The target is purine nucleoside phosphorylase from Desulfobacterales, possibly a single domain of it: MRWVCDGMLRYLQFPMLAELHGFRHGIFTRFSVAQDGRKKPFNIGRGGPFLENETLSNRRRMIRATGFPTAVYARQVHGADVATWTADAVPSTFDETASADLQGDALLTRATGTGLVIQTADCQSVMLADPVARVVANVHAGWRGSIQNILERTVQTMKQRFGCRPEHLICGIGPSLGPCCAEFIHFRREIPKSYWVYRREGDRFDFWRMSTDQLVKTGVKRRNITVSGLCTRCNPQLFFSYRGQGRSAGRFAAVIGLTS

The starting binder is a nanobody, numbered sequentially along its chain: QVQLVESGGGLAKPGGSLRLSCVATGTKDDIDWLGWYRQAPGKDRELVAEIIGIRFGLYADSVKGRFTISRDDAKNAVYLQMSDLKSEDTAVYYCNIFFHPDAGWSSDSYHYWGQGTRVTVSS

Predicted complex (target, then binder):
Amino acid sequence: MRWVCDGMLRYLQFPMLAELHGFRHGIFTRFSVAQDGRKKPFNIGRGGPFLENETLSNRRRMIRATGFPTAVYARQVHGADVATWTADAVPSTFDETASADLQGDALLTRATGTGLVIQTADCQSVMLADPVARVVANVHAGWRGSIQNILERTVQTMKQRFGCRPEHLICGIGPSLGPCCAEFIHFRREIPKSYWVYRREGDRFDFWRMSTDQLVKTGVKRRNITVSGLCTRCNPQLFFSYRGQGRSAGRFAAVIGLTS
Amino acid sequence: QVQLVESGGGLAKPGGSLRLSCVATGTKDDIDWLGWYRQAPGKDRELVAEIIGIRFGLYADSVKGRFTISRDDAKNAVYLQMSDLKSEDTAVYYCNIFFHPDAGWSSDSYHYWGQGTRVTVSS
Repeated sequence: MRWVCDGMLRYLQFPMLAELHGFRHGIFTRFSVAQDGRKKPFNIGRGGPFLENETLSNRRRMIRATGFPTAVYARQVHGADVATWTADAVPSTFDETASADLQGDALLTRATGTGLVIQTADCQSVMLADPVARVVANVHAGWRGSIQNILERTVQTMKQRFGCRPEHLICGIGPSLGPCCAEFIHFRREIPKSYWVYRREGDRFDFWRMSTDQLVKTGVKRRNITVSGLCTRCNPQLFFSYRGQGRSAGRFAAVIGLTS
Repeated sequence: QVQLVESGGGLAKPGGSLRLSCVATGTKDDIDWLGWYRQAPGKDRELVAEIIGIRFGLYADSVKGRFTISRDDAKNAVYLQMSDLKSEDTAVYYCNIFFHPDAGWSSDSYHYWGQGTRVTVSS
């Protein structure tokens, strides 16, 4: 992972996505850093334990740092639905930054100037880019979405709607609950037997490997998939984690889009 | 009570080197964010370099390739190796540490600053 300092913001990038001309992305942390070095909460999740005006201000700062004039947020329900944002959709304007919400846990677009936003605290954000077809996706993959094959559904929609080819996709699996901490004591009830191969000691599951294998199964080349390797619970200095922080957890952002 | 002791500042010629040290006392917790800031006369305080956790080092563009930040967890120390010094590096250098909170916090909590160490670069 590559670390970026942009004024008061700190965000991570996947090197392979960062090398793509006409694409921008970032994974923001739980803190912003004031000019004088003070760390402040950087929550982008609405309706949680943080003030609404601070949350909206953080959303503006995040999108300005990426340079996208439009932000599209997933209305995440831990499902497997895939939503497409079209260039002719009309977003709401807020403080010179246009925004919209889409129902779905996966977002796709080929519209330039649009940042697709996934928010999380332990669930995966999985970013996909087709540099040939010029399409981006951002996927919220919790354990429920993972066992419902949201990544396969996303790649299939990219193929069918936009002519993407899986072998062209460059993918990043963002900071999330790692195999060190992803304990599922009720896995016999919650996780289908076909996924028990990902079980580790202590009823912990390797959802990073599961997502990697799901992408490879669709035709994505393994060498084009990067796993961040950052457990959100093990890294409270960087990330919000529901497993680590409970109801006090905010949400950090993953953003990807086309600039051209 | 957390205290930061900075040392290693002083006078250098252009092209010279200095090594700044900052030792934290009064804490048993791992330091989450640590770094160096500087303030030149009449200017705002600015980032020089920081380490976040054990892996993520950041440098201001003006010091990349010339300065190296490092940490020694056994001593609760952070260092700034300064090489190829330039006159624009003249400033007071401040050590900063930050501990992540468990839950909601004020912006002023969990931050600790040194008193500063002066670096002067002149021929």

All structures and binding outcomes here come from computation, and none has been measured.

Problem: What does H100I/G104R, in the binder's CDR3, do to the starting sequence?

Solution: Predicted affinity rises, and this mutant becomes the parent sequence. H100 lies against target F31, P236 and Q237; I100 keeps F31 and Q237. Position 104 makes no lasting contact as glycine or arginine, and binder F56 loses target L12. Isoleucine may suit the nonpolar F31 ring better, but neither replacement can be credited alone.

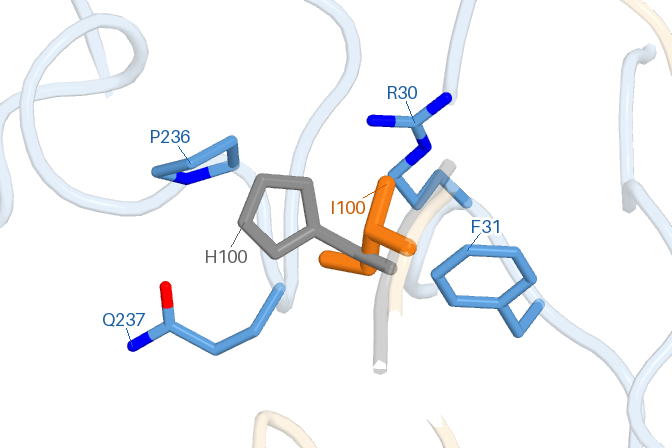
H100I with target R30, F31, P236 and Q237, showing the old side chain in gray, the new in orange and the target's residues in blue. Only one of the repeated predictions is pictured each time, with dashes for its possible hydrogen bonds; a bond that most other predictions lack is treated as absent in the text.

Problem: How does the CDR1 replacement W33D compare with the parent sequence?

Solution: Predicted affinity falls sharply. Binder W33 rests against target R10, F31, V33 and K39 and hydrogen-bonds to the Q237 backbone, whereas the mutant cannot be placed reliably on the target. A small, charged aspartate probably cannot stand in for the broad indole ring, even with basic residues nearby.

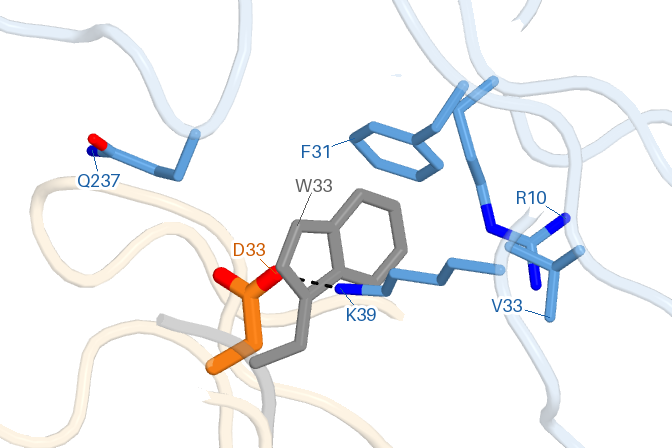
W33D with target R10, F31, V33, K39 and Q237.

Problem: What happens with W33Y/F98W, which keeps both binder positions aromatic?

Solution: There is a large predicted loss, with no dependable bound structure. In the parent sequence, W33 and CDR3 residue F98 both touch target F31 and K39. Shrinking one ring and enlarging the other may spoil this shared fit, though either replacement could be responsible.

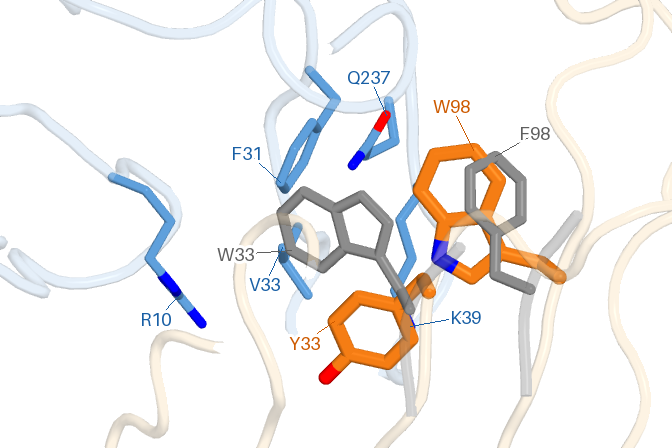
W33Y/F98W with target R10, F31, V33, K39 and Q237.

Problem: How does F98M/I100S, in CDR3, fare?

Solution: Predicted affinity is far lower, and the mutant's placement is uncertain. Binder F98 and I100 both cover target F31. A flexible methionine and a small, polar serine would plausibly leave that ring poorly buried.

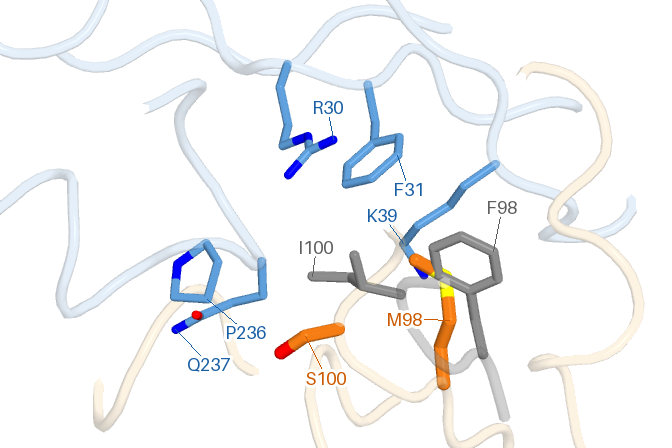
F98M/I100S with target R30, F31, K39, P236 and Q237.

Problem: What is the effect of G53D in the binder's CDR2?

Solution: Predicted affinity falls, so G53 stays. The glycine grazes target Q237, and the aspartate grazes N235 instead. Binder W105 picks up target K40, while binder F56 loses target L230 and L238. The added side chain may disturb CDR2 without finding a strong partner for its charge.

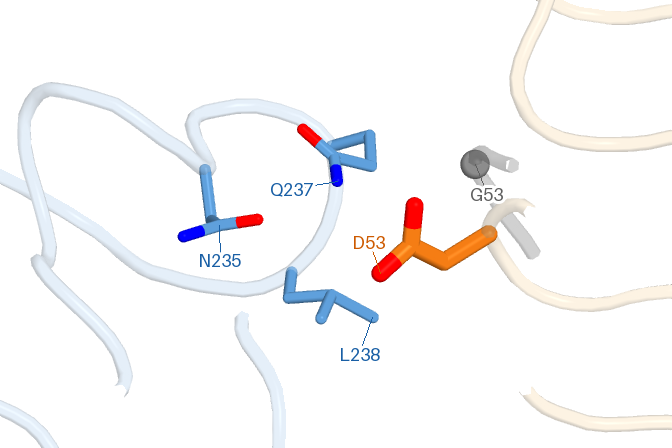
G53D with target N235, Q237 and L238.

Problem: Where does L58Y/F98E, spanning CDR2 and CDR3, stand against the parent sequence?

Solution: It scores far below it in the prediction and has no trustworthy bound arrangement. Binder L58 normally meets target W3 and R10, and F98 meets F31 and K39. Glutamate could in principle pair with K39, but it would put a charge beside F31 in place of a ring. The bulkier Y58 may also contribute.

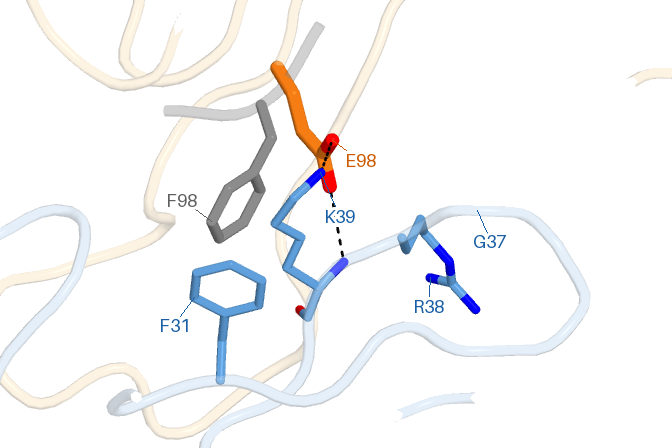
F98E with target F31, G37, R38 and K39.

Problem: What follows from L58P/W105F, also in CDR2 and CDR3?

Solution: Predicted affinity is about the same, and the parent sequence is kept. Binder P58 retains target W3 and R10 and adds C5. F105 gives up the tryptophan's contacts with target F31 and P41, only brushing S248.

In CDR2, F56 stops packing against target W3, L230 and L238 but forms a backbone hydrogen bond to W3. Binder R55 now touches L230 and hydrogen-bonds to target N235. These gains and losses may cancel.

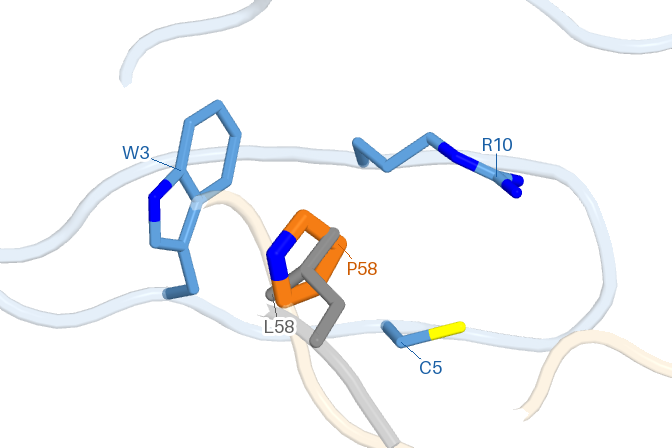
L58P with target W3, C5 and R10.

Problem: What does I100P/R104S do in CDR3?

Solution: It brings a steep predicted loss, and the model finds no convincing complex. Binder I100 touches target F31 and Q237, while R104 has no regular partner. Proline restricts the backbone and may reshape the loop over F31, although an effect of R104S cannot be excluded.

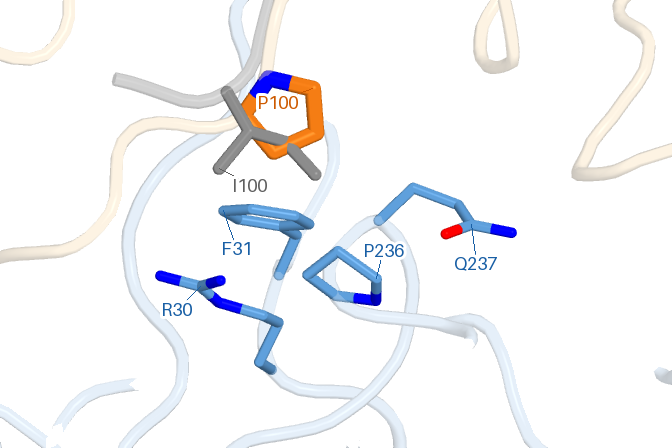
I100P with target R30, F31, P236 and Q237.

Problem: How does the binder respond to W33L/F98M?

Solution: Predicted affinity falls a long way, and the binding geometry is unresolved. Both side chains remain hydrophobic, but the rings facing target F31 and K39 are gone. Leucine also lacks the indole NH that could bond to the target's Q237 backbone. Hydrophobicity alone seems insufficient for this pair.

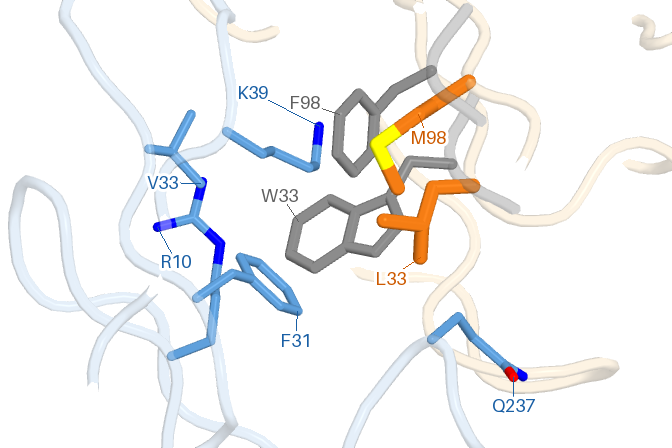
W33L/F98M with target R10, F31, V33, K39 and Q237.

Problem: What comes of F56L/F98L, which puts leucine in both CDR2 and CDR3?

Solution: Predicted affinity is much lower, with no reliable docking. Binder F56 sits against target W3, L230 and L238, and F98 against F31 and K39. Leucine offers less surface at each patch, and this mutant alone cannot show which matters more.

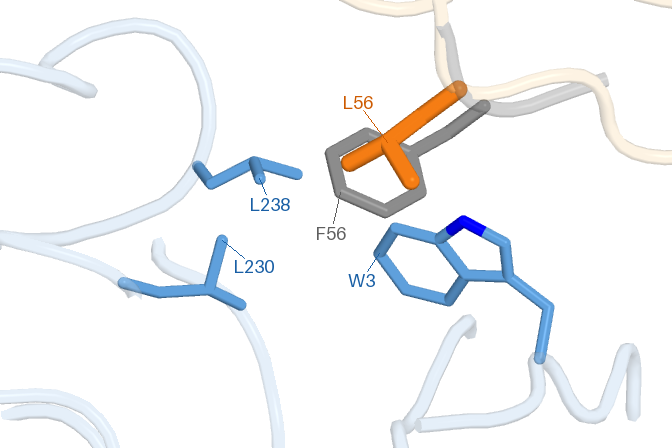
F56L with target W3, L230 and L238.

Problem: How does L58K/F98R compare with the parent sequence?

Solution: The predicted loss is severe, and no bound position emerges clearly. Binder position 58 faces target R10 and position 98 faces K39, so both new positive charges risk repulsion. The F98 ring also disappears from beside target F31.

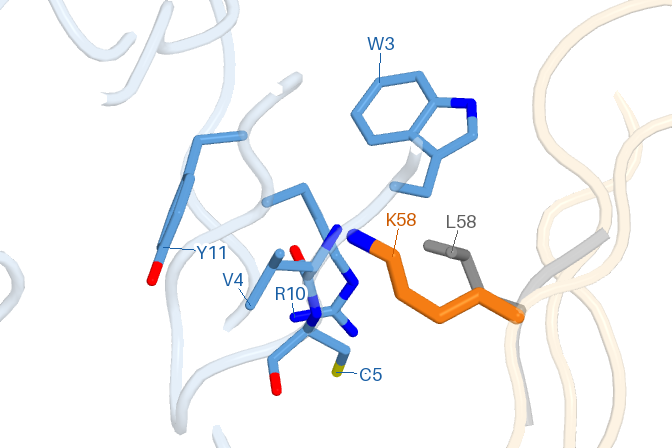
L58K, laid onto the parent sequence's pose, with target W3, V4, C5, R10 and Y11.

Problem: What is the result of L58V/R104K, in CDR2 and CDR3?

Solution: Predicted affinity holds roughly level, so neither replacement is adopted. Binder V58 keeps target W3 and trades R10 for C5. K104 just reaches target S248, where arginine had no lasting contact. Together with the proline mutant, this suggests that position 58 accepts several compact, nonpolar side chains.

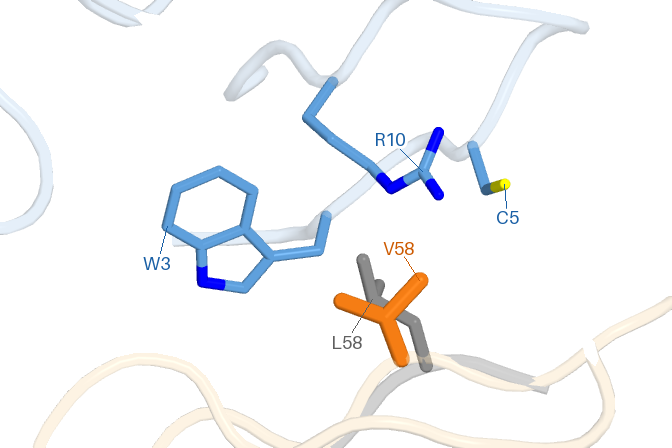
L58V with target W3, C5 and R10.

Problem: What happens with F56L/H111E, in CDR2 and CDR3?

Solution: Predicted affinity is essentially unchanged, and the parent sequence stands. Binder L56 keeps target W3 and L238 but loses L230. Like histidine, E111 touches target R38 and hydrogen-bonds to the K39 backbone, and it adds a salt bridge with K39. Binder framework residue R45 gains a hydrogen bond to the target's D36 backbone.

Since F56L is tolerated here, F98L is the likelier cause of the loss with F56L/F98L.

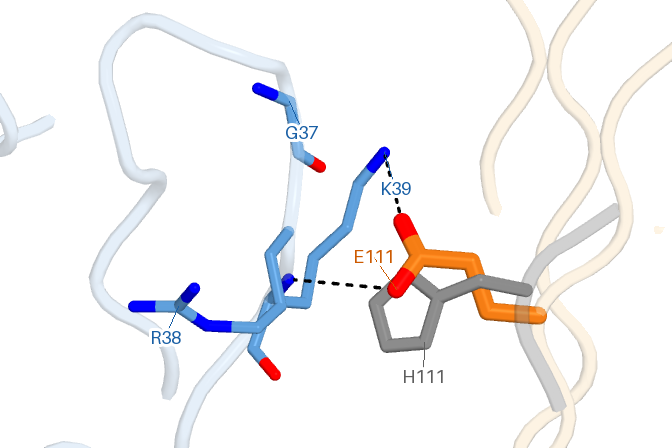
H111E with target G37, R38 and K39.

Problem: And how does F56L/H111D fare?

Solution: Predicted affinity is higher, making this the new parent sequence. Binder L56 again touches target W3 and L238. D111 drops the histidine's R38 contact, keeps the hydrogen bond to the K39 backbone and forms a salt bridge with K39. Binder R45 gains a backbone hydrogen bond with target Q35, and binder I52 loses target W3.

Only position 111 distinguishes this mutant from the previous one, so aspartate is favored over glutamate. Its shorter side chain may hold the charge pair with less loss of flexibility.

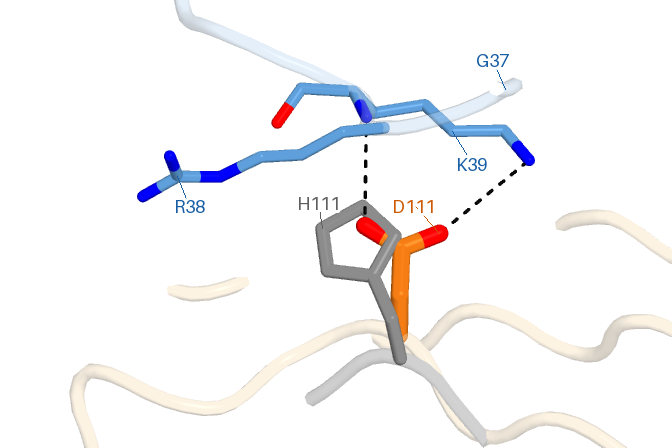
H111D with target G37, R38 and K39.

Problem: What does G57S, in CDR2, do to this parent sequence?

Solution: It gives a predicted gain and is carried forward. Neither glycine nor serine contacts the target consistently, although binder D32 gains a hydrogen bond to target Q237. Serine may steady the CDR2 backbone, but the contacts offer no direct explanation.

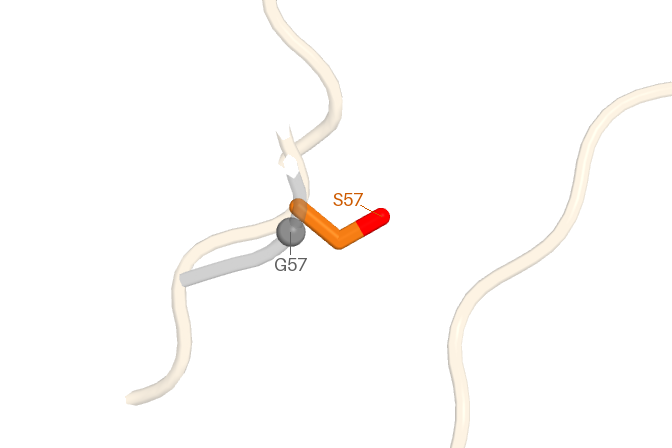
G57S, with no target residue close enough to be drawn.

The best design overall is F56L/G57S/H100I/G104R/H111D. Its predicted affinity is far higher than that of the starting sequence, and its modelled interface carries moderate confidence.

Its sequence is: QVQLVESGGGLAKPGGSLRLSCVATGTKDDIDWLGWYRQAPGKDRELVAEIIGIRLSLYADSVKGRFTISRDDAKNAVYLQMSDLKSEDTAVYYCNIFFIPDARWSSDSYDYWGQGTRVTVSS

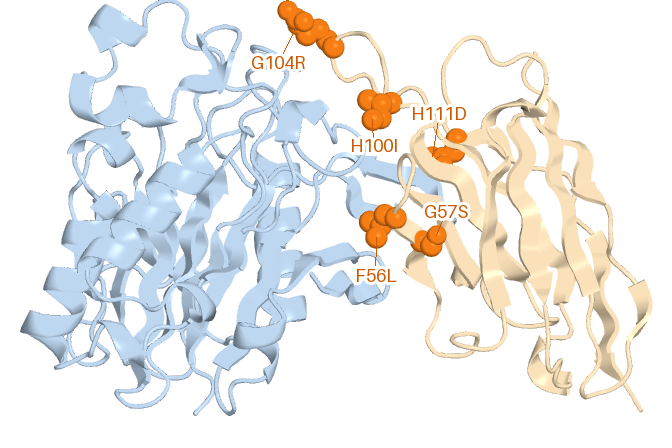
The whole final complex, with the target in pale blue, the binder in pale orange and side chains that differ from the start as orange spheres.

Against this target, the predictions favor tryptophan at binder position 33 and phenylalanine at 98, both lying against target F31 and K39. Every mutant altering either shows a large predicted loss, although only W33D is tested alone. Isoleucine at binder position 100 adds nonpolar cover for F31 and reaches the target's P236 and Q237 loop.

The target's basic residues are met by acidic or polar partners: binder D111 and N96 at K39, and binder E50 at R10. The patch around target W3 and L238 is more forgiving, accepting phenylalanine or leucine at binder position 56 and leucine, valine or proline at 58. Serine is favored over glycine at 57. Binder framework residues Y37 and W113 lie against target G37, though, like E50 and N96, they are never varied.

The predictions argue against replacing W33 or F98 and against aspartate at 53. Serine or proline at 100 and lysine or tyrosine at 58 also warrant caution, though each appears only alongside another replacement.